The starting design is a 79-residue minibinder that rests its second and third helices against a largely hydrophobic patch on its target, the DNA polymerase beta domain protein region from Tolumonas auensis.

Target sequence: MKTDEKYGLPIQVVEQLKHIFRSEPRISKVILFGSRAKGNYRNGSDIDLCIEANALTLFDLLKLSDVIEELYLPWKVDLVLMHTIDNPELLKHIQRVGLEFFSSVDEIDETL

Starting design: MKSPDEKLKIAKELAEEYEKKHPDDSNYKELVETIYDMIQTYDSPEDAVKELYKILKKLKKYADKELKELIEKLLEILQ

All structures are computed, and every effect described comes from a prediction, not a measurement. Target residues are always identified as such; all others belong to the binder.

On helix 2, Glu30, Leu31 and Thr34 gather around target Phe59. Glu30 also hydrogen bonds to target Thr57, and Asn27 to the backbone of target Leu58. On helix 3, Leu59 touches target Leu58 and Phe59, Tyr62 lies across target Leu58, Leu61 and Leu62, and Lys58 rests on target Leu62 while forming a salt bridge with target Asp66. Each variant is made from the parent sequence, the best design up to that point.

Changing Glu30 to Asp and Leu31 to Tyr is predicted to reduce affinity greatly. The variant has no reliable modelled position on the target, so only the old contacts can suggest why. The shorter Asp may fail to reach target Thr57, or the Tyr ring may crowd target Phe59.

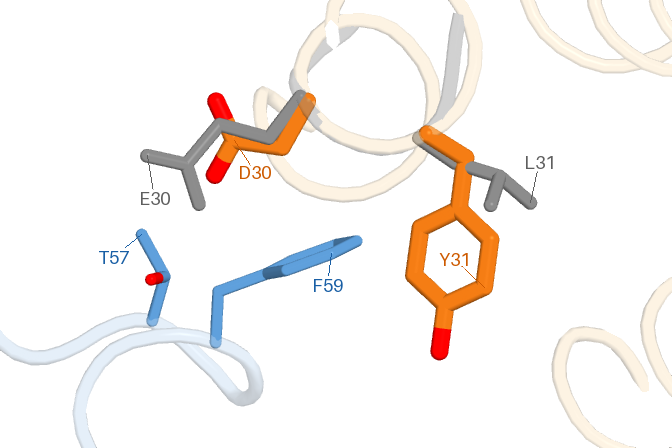
Glu30 to Asp and Leu31 to Tyr are overlaid on the parent pose, with old side chains gray, new ones orange, and target Thr57 and Phe59 blue. Dashes in these pictures mark polar contacts in a single prediction; a bond that most other predictions lack is treated as absent in the text.

With Leu31 to Glu and Leu59 to Ala, the complex is expected to form less readily. Both leucines touched target Phe59, and replacing them together may strip too much nonpolar cover from its ring, although the new arrangement is uncertain.

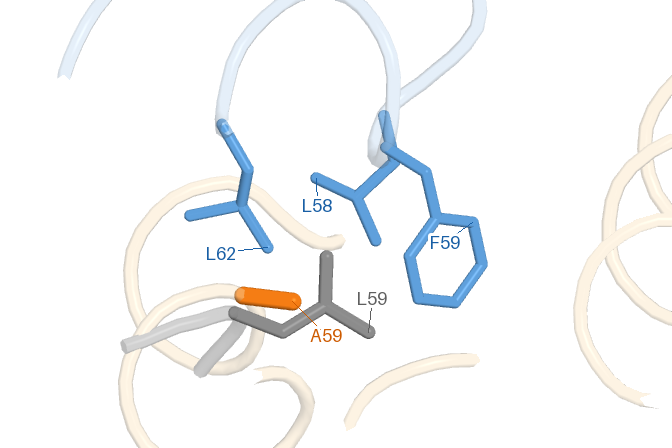
Leu59 to Ala is shown beside target Leu58, Phe59 and Leu62.

For Asn27 to Val with Glu30 to Leu, predicted binding decreases. No dependable pose emerges, but neither new side chain could supply the old hydrogen bonds to target Thr57 and the backbone of target Leu58.

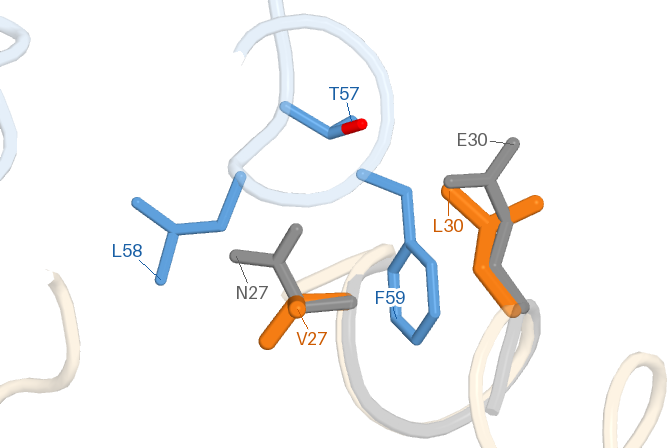
Asn27 to Val and Glu30 to Leu appear with target Thr57, Leu58 and Phe59.

Calculations indicate that Lys61 to His with Tyr62 to Ile disfavors complex formation. Lys61 had no lasting contact, whereas Tyr62 spread over the target's leucines. The smaller, branched Ile may cover them less well, though the model cannot place this variant securely.

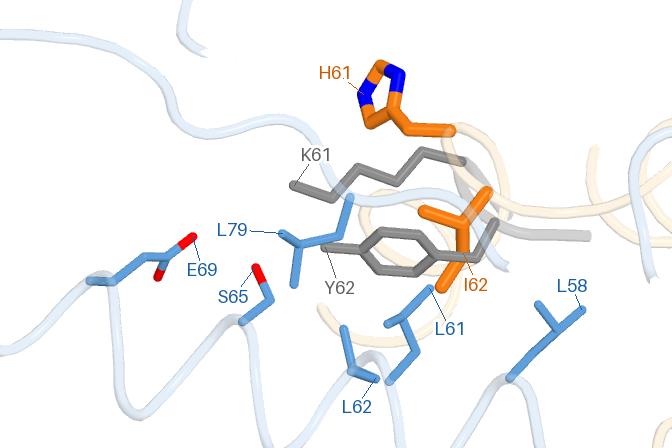
Lys61 to His and Tyr62 to Ile are drawn with target Leu58, Leu61 and Leu62.

Together, Glu30 to Tyr, Ile55 to Trp and Ala63 to Phe are expected to weaken the complex greatly. Ile55 only grazed target Phe59 and Leu62, and Ala63 grazed target Leu58. Three added aromatic side chains may be more than the interface can hold, but their contacts are unresolved.

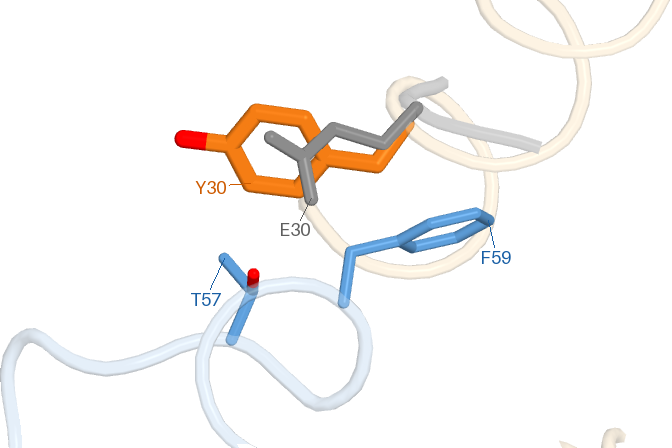
Glu30 to Tyr is overlaid on the parent pose near target Thr57 and Phe59.

The variant with Glu30 to Phe and Leu59 to Met has much lower predicted affinity. Both changes alter neighbors of target Phe59, and Phe cannot hydrogen bond to target Thr57 as Glu did. With no trustworthy pose, the cause remains open.

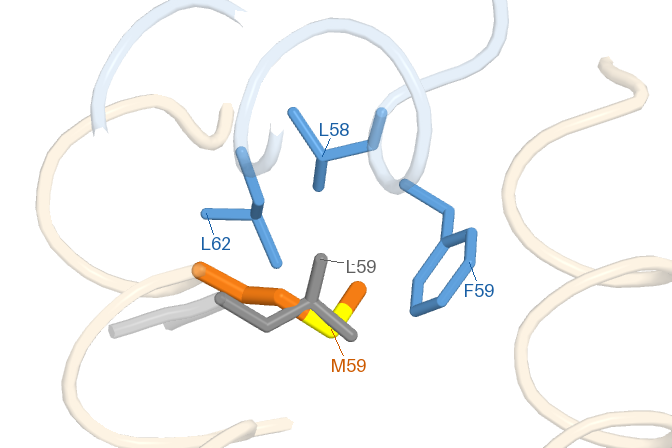
Leu59 to Met is shown with target Leu58, Phe59 and Leu62.

If Leu59 changes to Lys and Tyr62 to Phe, the complex is predicted to form less readily. Phe retains the ring that met the target's leucines, but Lys brings a charge to a site that touched target Leu58 and Phe59. Burying that charge is a plausible cost, though the geometry is uncertain.

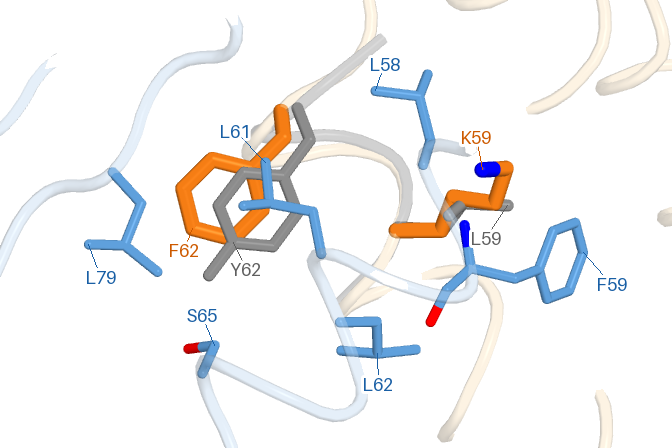
Leu59 to Lys and Tyr62 to Phe are overlaid on the parent pose by target Leu58, Phe59, Leu61 and Leu62.

Computed binding decreases for Ser3 to Pro, Glu30 to Asn and Asp47 to Glu. Of these, only Glu30 had steady contacts, and the shorter Asn may reach target Thr57 and Phe59 less well. No clear pose confirms this, and the starting design remains the parent sequence.

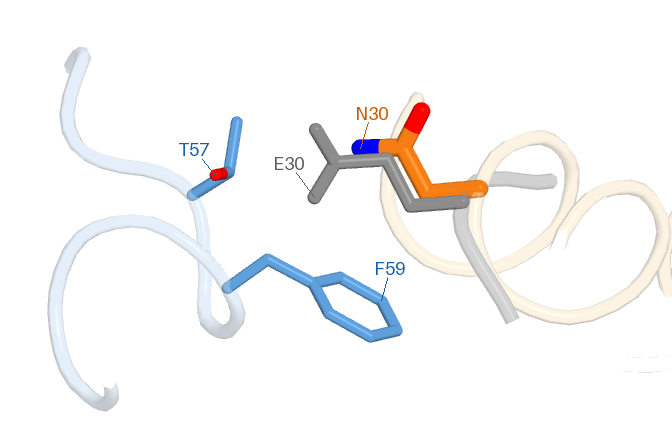
Glu30 to Asn appears beside target Thr57 and Phe59.

In the calculations, Thr34 to Ala, Lys58 to Arg and Tyr62 to Phe together favor complex formation. Ala34 still touches target Phe59, and Arg58 preserves both the contact with target Leu62 and the salt bridge to target Asp66. Phe62 keeps the old leucine contacts and adds target Leu79, while Leu67 now meets target Leu58. Losing two hydroxyl groups may suit this nonpolar surface, although no single change can be credited. All three enter the parent sequence.

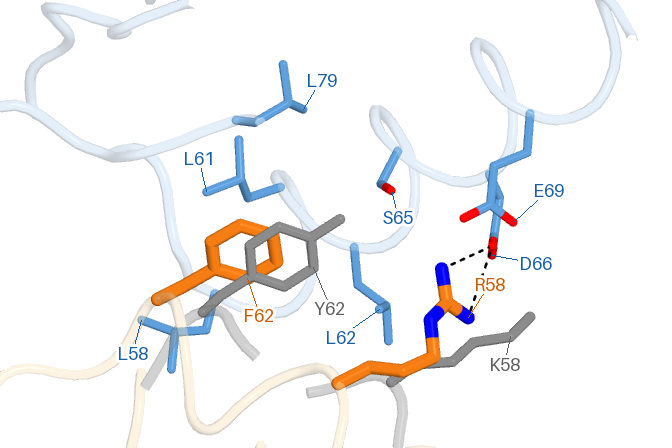
Lys58 to Arg and Tyr62 to Phe are shown with target Leu58, Leu61, Leu62, Asp66 and Leu79.

Asp64 to Glu with Ile71 to Asn is expected to weaken the complex severely. Asp64, in a loop, only brushed target Thr84, and Ile71, on helix 4, had no steady contact. The variant cannot be placed reliably, and the contacts do not explain the loss.

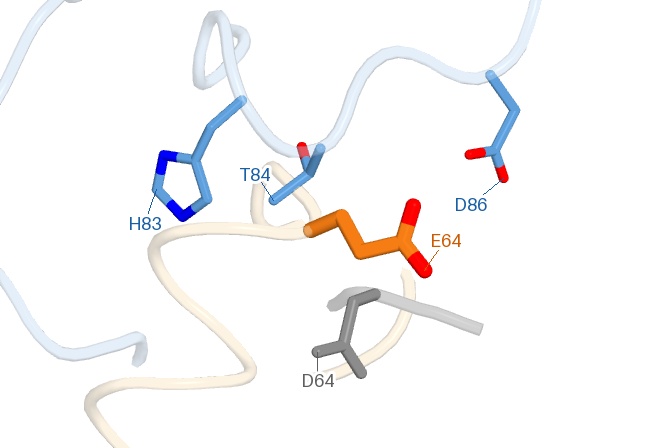
Asp64 to Glu is overlaid on the parent pose near target His83, Thr84 and Asp86.

Changing Glu30 to Val and Leu59 to Ala enhances predicted affinity. Val30 gives up the hydrogen bond but still lies against target Thr57 and Phe59. Ala59 keeps target Leu58 while releasing target Phe59 and Leu62, and Ile55 now settles against target Phe59. Smaller side chains may let the helices seat more closely. Both changes are kept, although Ala59 fared poorly alongside Glu31: a losing pair does not rule out each of its members.

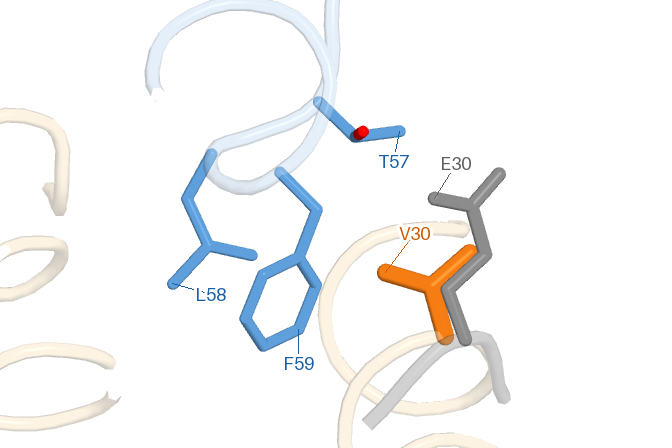
Glu30 to Val is drawn with target Thr57, Leu58 and Phe59.

With Asp5 to Glu and Leu31 to Asp, the complex is predicted to form far less readily. Position 5 makes no steady contact before or after. Asp31 leaves target Phe59 for target Thr57 and Leu58 and hydrogen bonds to the latter's backbone, contacts that Asn27 loses. Ile35, Met38 and Leu56 now meet target Phe59. This exchange does not obviously account for so large a loss.

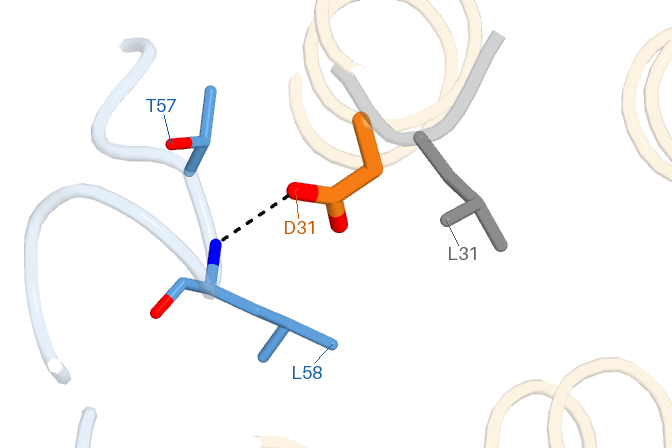
Leu31 to Asp is shown by target Thr57 and Leu58, with the parent overlaid on the new pose.

For Lys2 to Leu, Leu31 to Asp and Leu70 to Phe, predicted binding drops sharply. Only Leu31 had a steady partner, target Phe59. The new pose is unresolved, so losing that contact cannot be separated from possible effects on the binder's own fold.

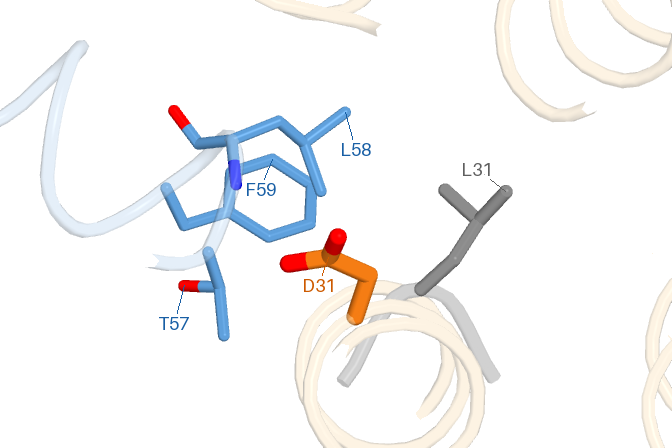
Leu31 to Asp is overlaid on the parent pose beside target Thr57, Leu58 and Phe59.

Calculations indicate that Tyr18 to Phe with Leu31 to Asp favors complex formation. Asp31 again trades target Phe59 for target Thr57 and Leu58, taking over the backbone hydrogen bond, a role suited to a short carboxylate that can accept from a backbone NH. Asn27 moves to target His83, and Ile35 and Met38 reach target Phe59. Position 18, on helix 1, stays out of the interface. Much the same rearrangement fared badly alongside Glu5, so the accompanying change seems to matter in a way the contacts do not reveal. Phe18 and Asp31 join the parent sequence.

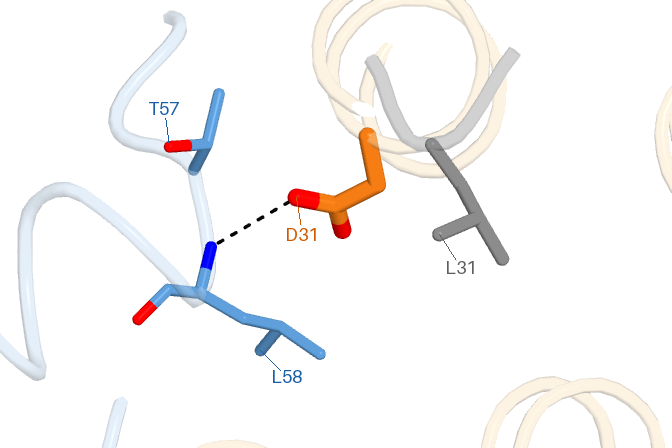
Leu31 to Asp appears with target Thr57 and Leu58, with the parent overlaid on the new pose.

Asp31 to Asn with Ala34 to Thr is expected to weaken the complex greatly. Asn31 keeps target Thr57 and the backbone hydrogen bond but no longer nestles against target Leu58, which Phe62 picks up. Thr34 touches target Phe59 as Ala did. The neutral amide may be a poorer acceptor, or Thr may crowd the ring.

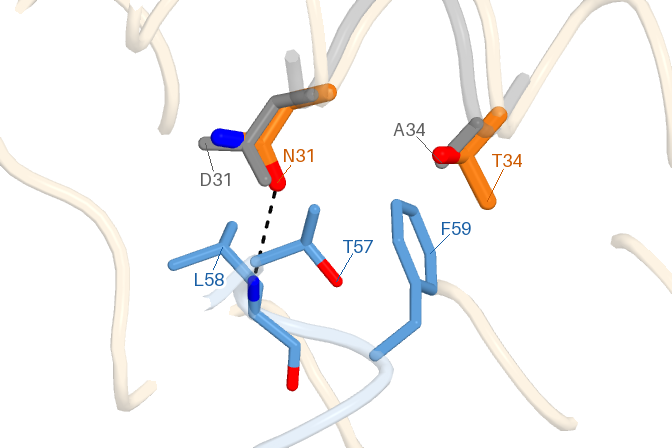
Asp31 to Asn and Ala34 to Thr are shown with target Thr57, Leu58 and Phe59.

The variant with Arg58 to Glu and Ile71 to Val has reduced predicted affinity. Glu58 still touches target Leu62 but loses the salt bridge to target Asp66, whose charge it now shares. This is the likelier cause, although Val71 also loses a faint contact with target Leu58. Ala59 gains contacts with target Leu58 and Leu62, apparently without compensating.

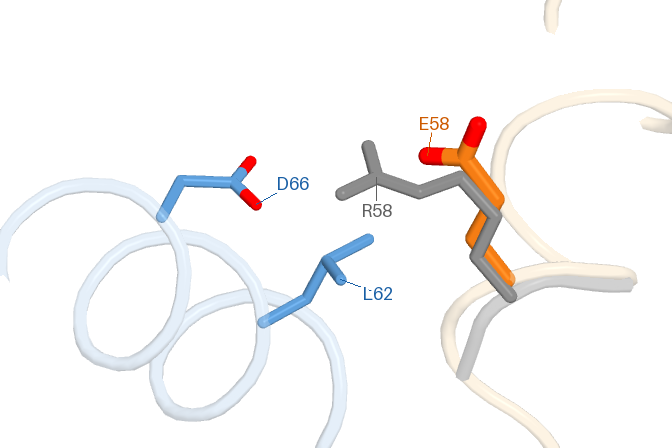
Arg58 to Glu is drawn beside target Leu62 and Asp66.

If Val30 changes to Leu and Asp31 to Ile, the complex is expected to form much less readily. Val30 lay against target Ala55 and Thr57, whereas Leu30 meets target Thr57 and Phe59. Ile31 only skims target Leu58 and Phe59, and the backbone hydrogen bond returns to Asn27, which leaves target His83. Ile35 and Met38 lose target Phe59, suggesting that helix 2 slips back toward its earlier seating.

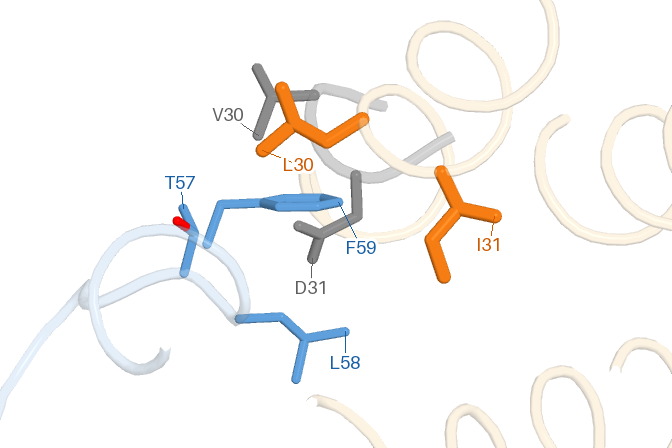
Val30 to Leu and Asp31 to Ile appear by target Thr57, Leu58 and Phe59, with the parent overlaid on the new pose.

For Ile35 to Val, Leu56 to Lys and Lys65 to Leu, computed binding falls steeply. Ile35 and Leu56 both touched target Phe59, so shortening one and charging the other may spoil its enclosure. Lys65 hydrogen bonded to target Asp86 through its backbone, which Leu could in principle also do, but no reliable pose is available.

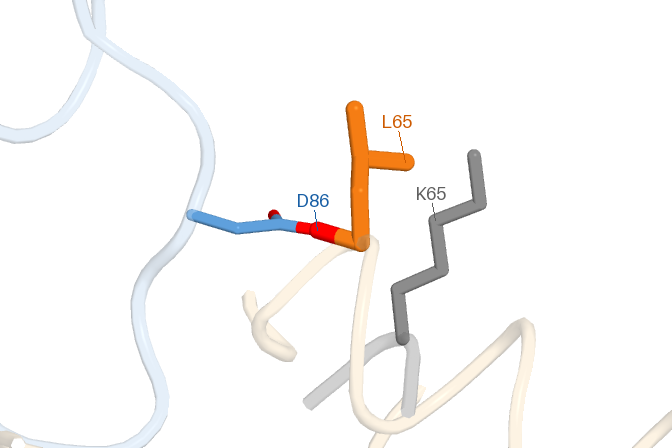
Lys65 to Leu is shown near target Asp86.

In the calculations, Met38 to Leu with Leu67 to Phe favors complex formation. The partners stay the same: target Phe59 for position 38 and target Leu58 for position 67, on helix 4. The less flexible Leu or the broader Phe may fit its partner more snugly. Both changes are kept.

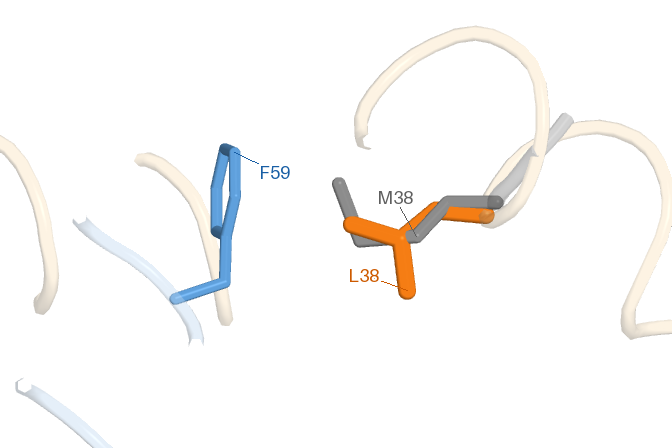
Met38 to Leu is shown beside target Phe59.

This variant is the best overall, with far stronger predicted binding than the starting design. It carries Tyr18 to Phe, Glu30 to Val, Leu31 to Asp, Thr34 to Ala, Met38 to Leu, Lys58 to Arg, Leu59 to Ala, Tyr62 to Phe and Leu67 to Phe, and its interface is modelled with confidence.

Final design: MKSPDEKLKIAKELAEEFEKKHPDDSNYKVDVEAIYDLIQTYDSPEDAVKELYKILKRAKKFADKEFKELIEKLLEILQ

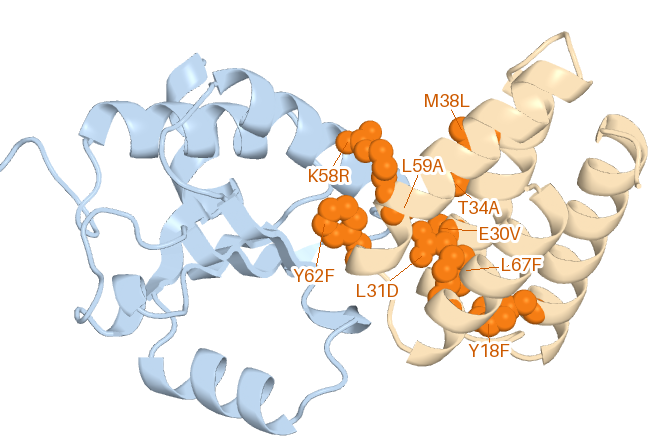
The whole final complex has the target in pale blue and the binder in pale orange, with side chains that differ from the start as orange spheres.

Against this target, the predictions favor a nonpolar enclosure for target Phe59, built from aliphatic side chains at binder positions 35, 38, 55 and 56 and small alanines at 34 and 59. They also favor aromatic rings over the neighboring leucines, with Phe62 on target Leu61 and Leu62 and Phe67 on target Leu58, and a compact Val30 against target Ala55 and Thr57.

Polar contacts surround this center. Asp31 hydrogen bonds to the backbone of target Leu58, though it comes out ahead only in the company of Phe18. A positive residue at 58 pairs with target Asp66, and the backbones of Phe62 and Lys65 hydrogen bond to target Thr84 and Asp86, respectively.

The predictions disfavor variants with Leu or an aromatic ring at 30, Asn or Ile in place of Asp31, Lys at 56 or 59, a negative charge at 58, or Ile in place of the ring at 62. Because every change comes with others, these preferences are best supported in the combinations in which they appear.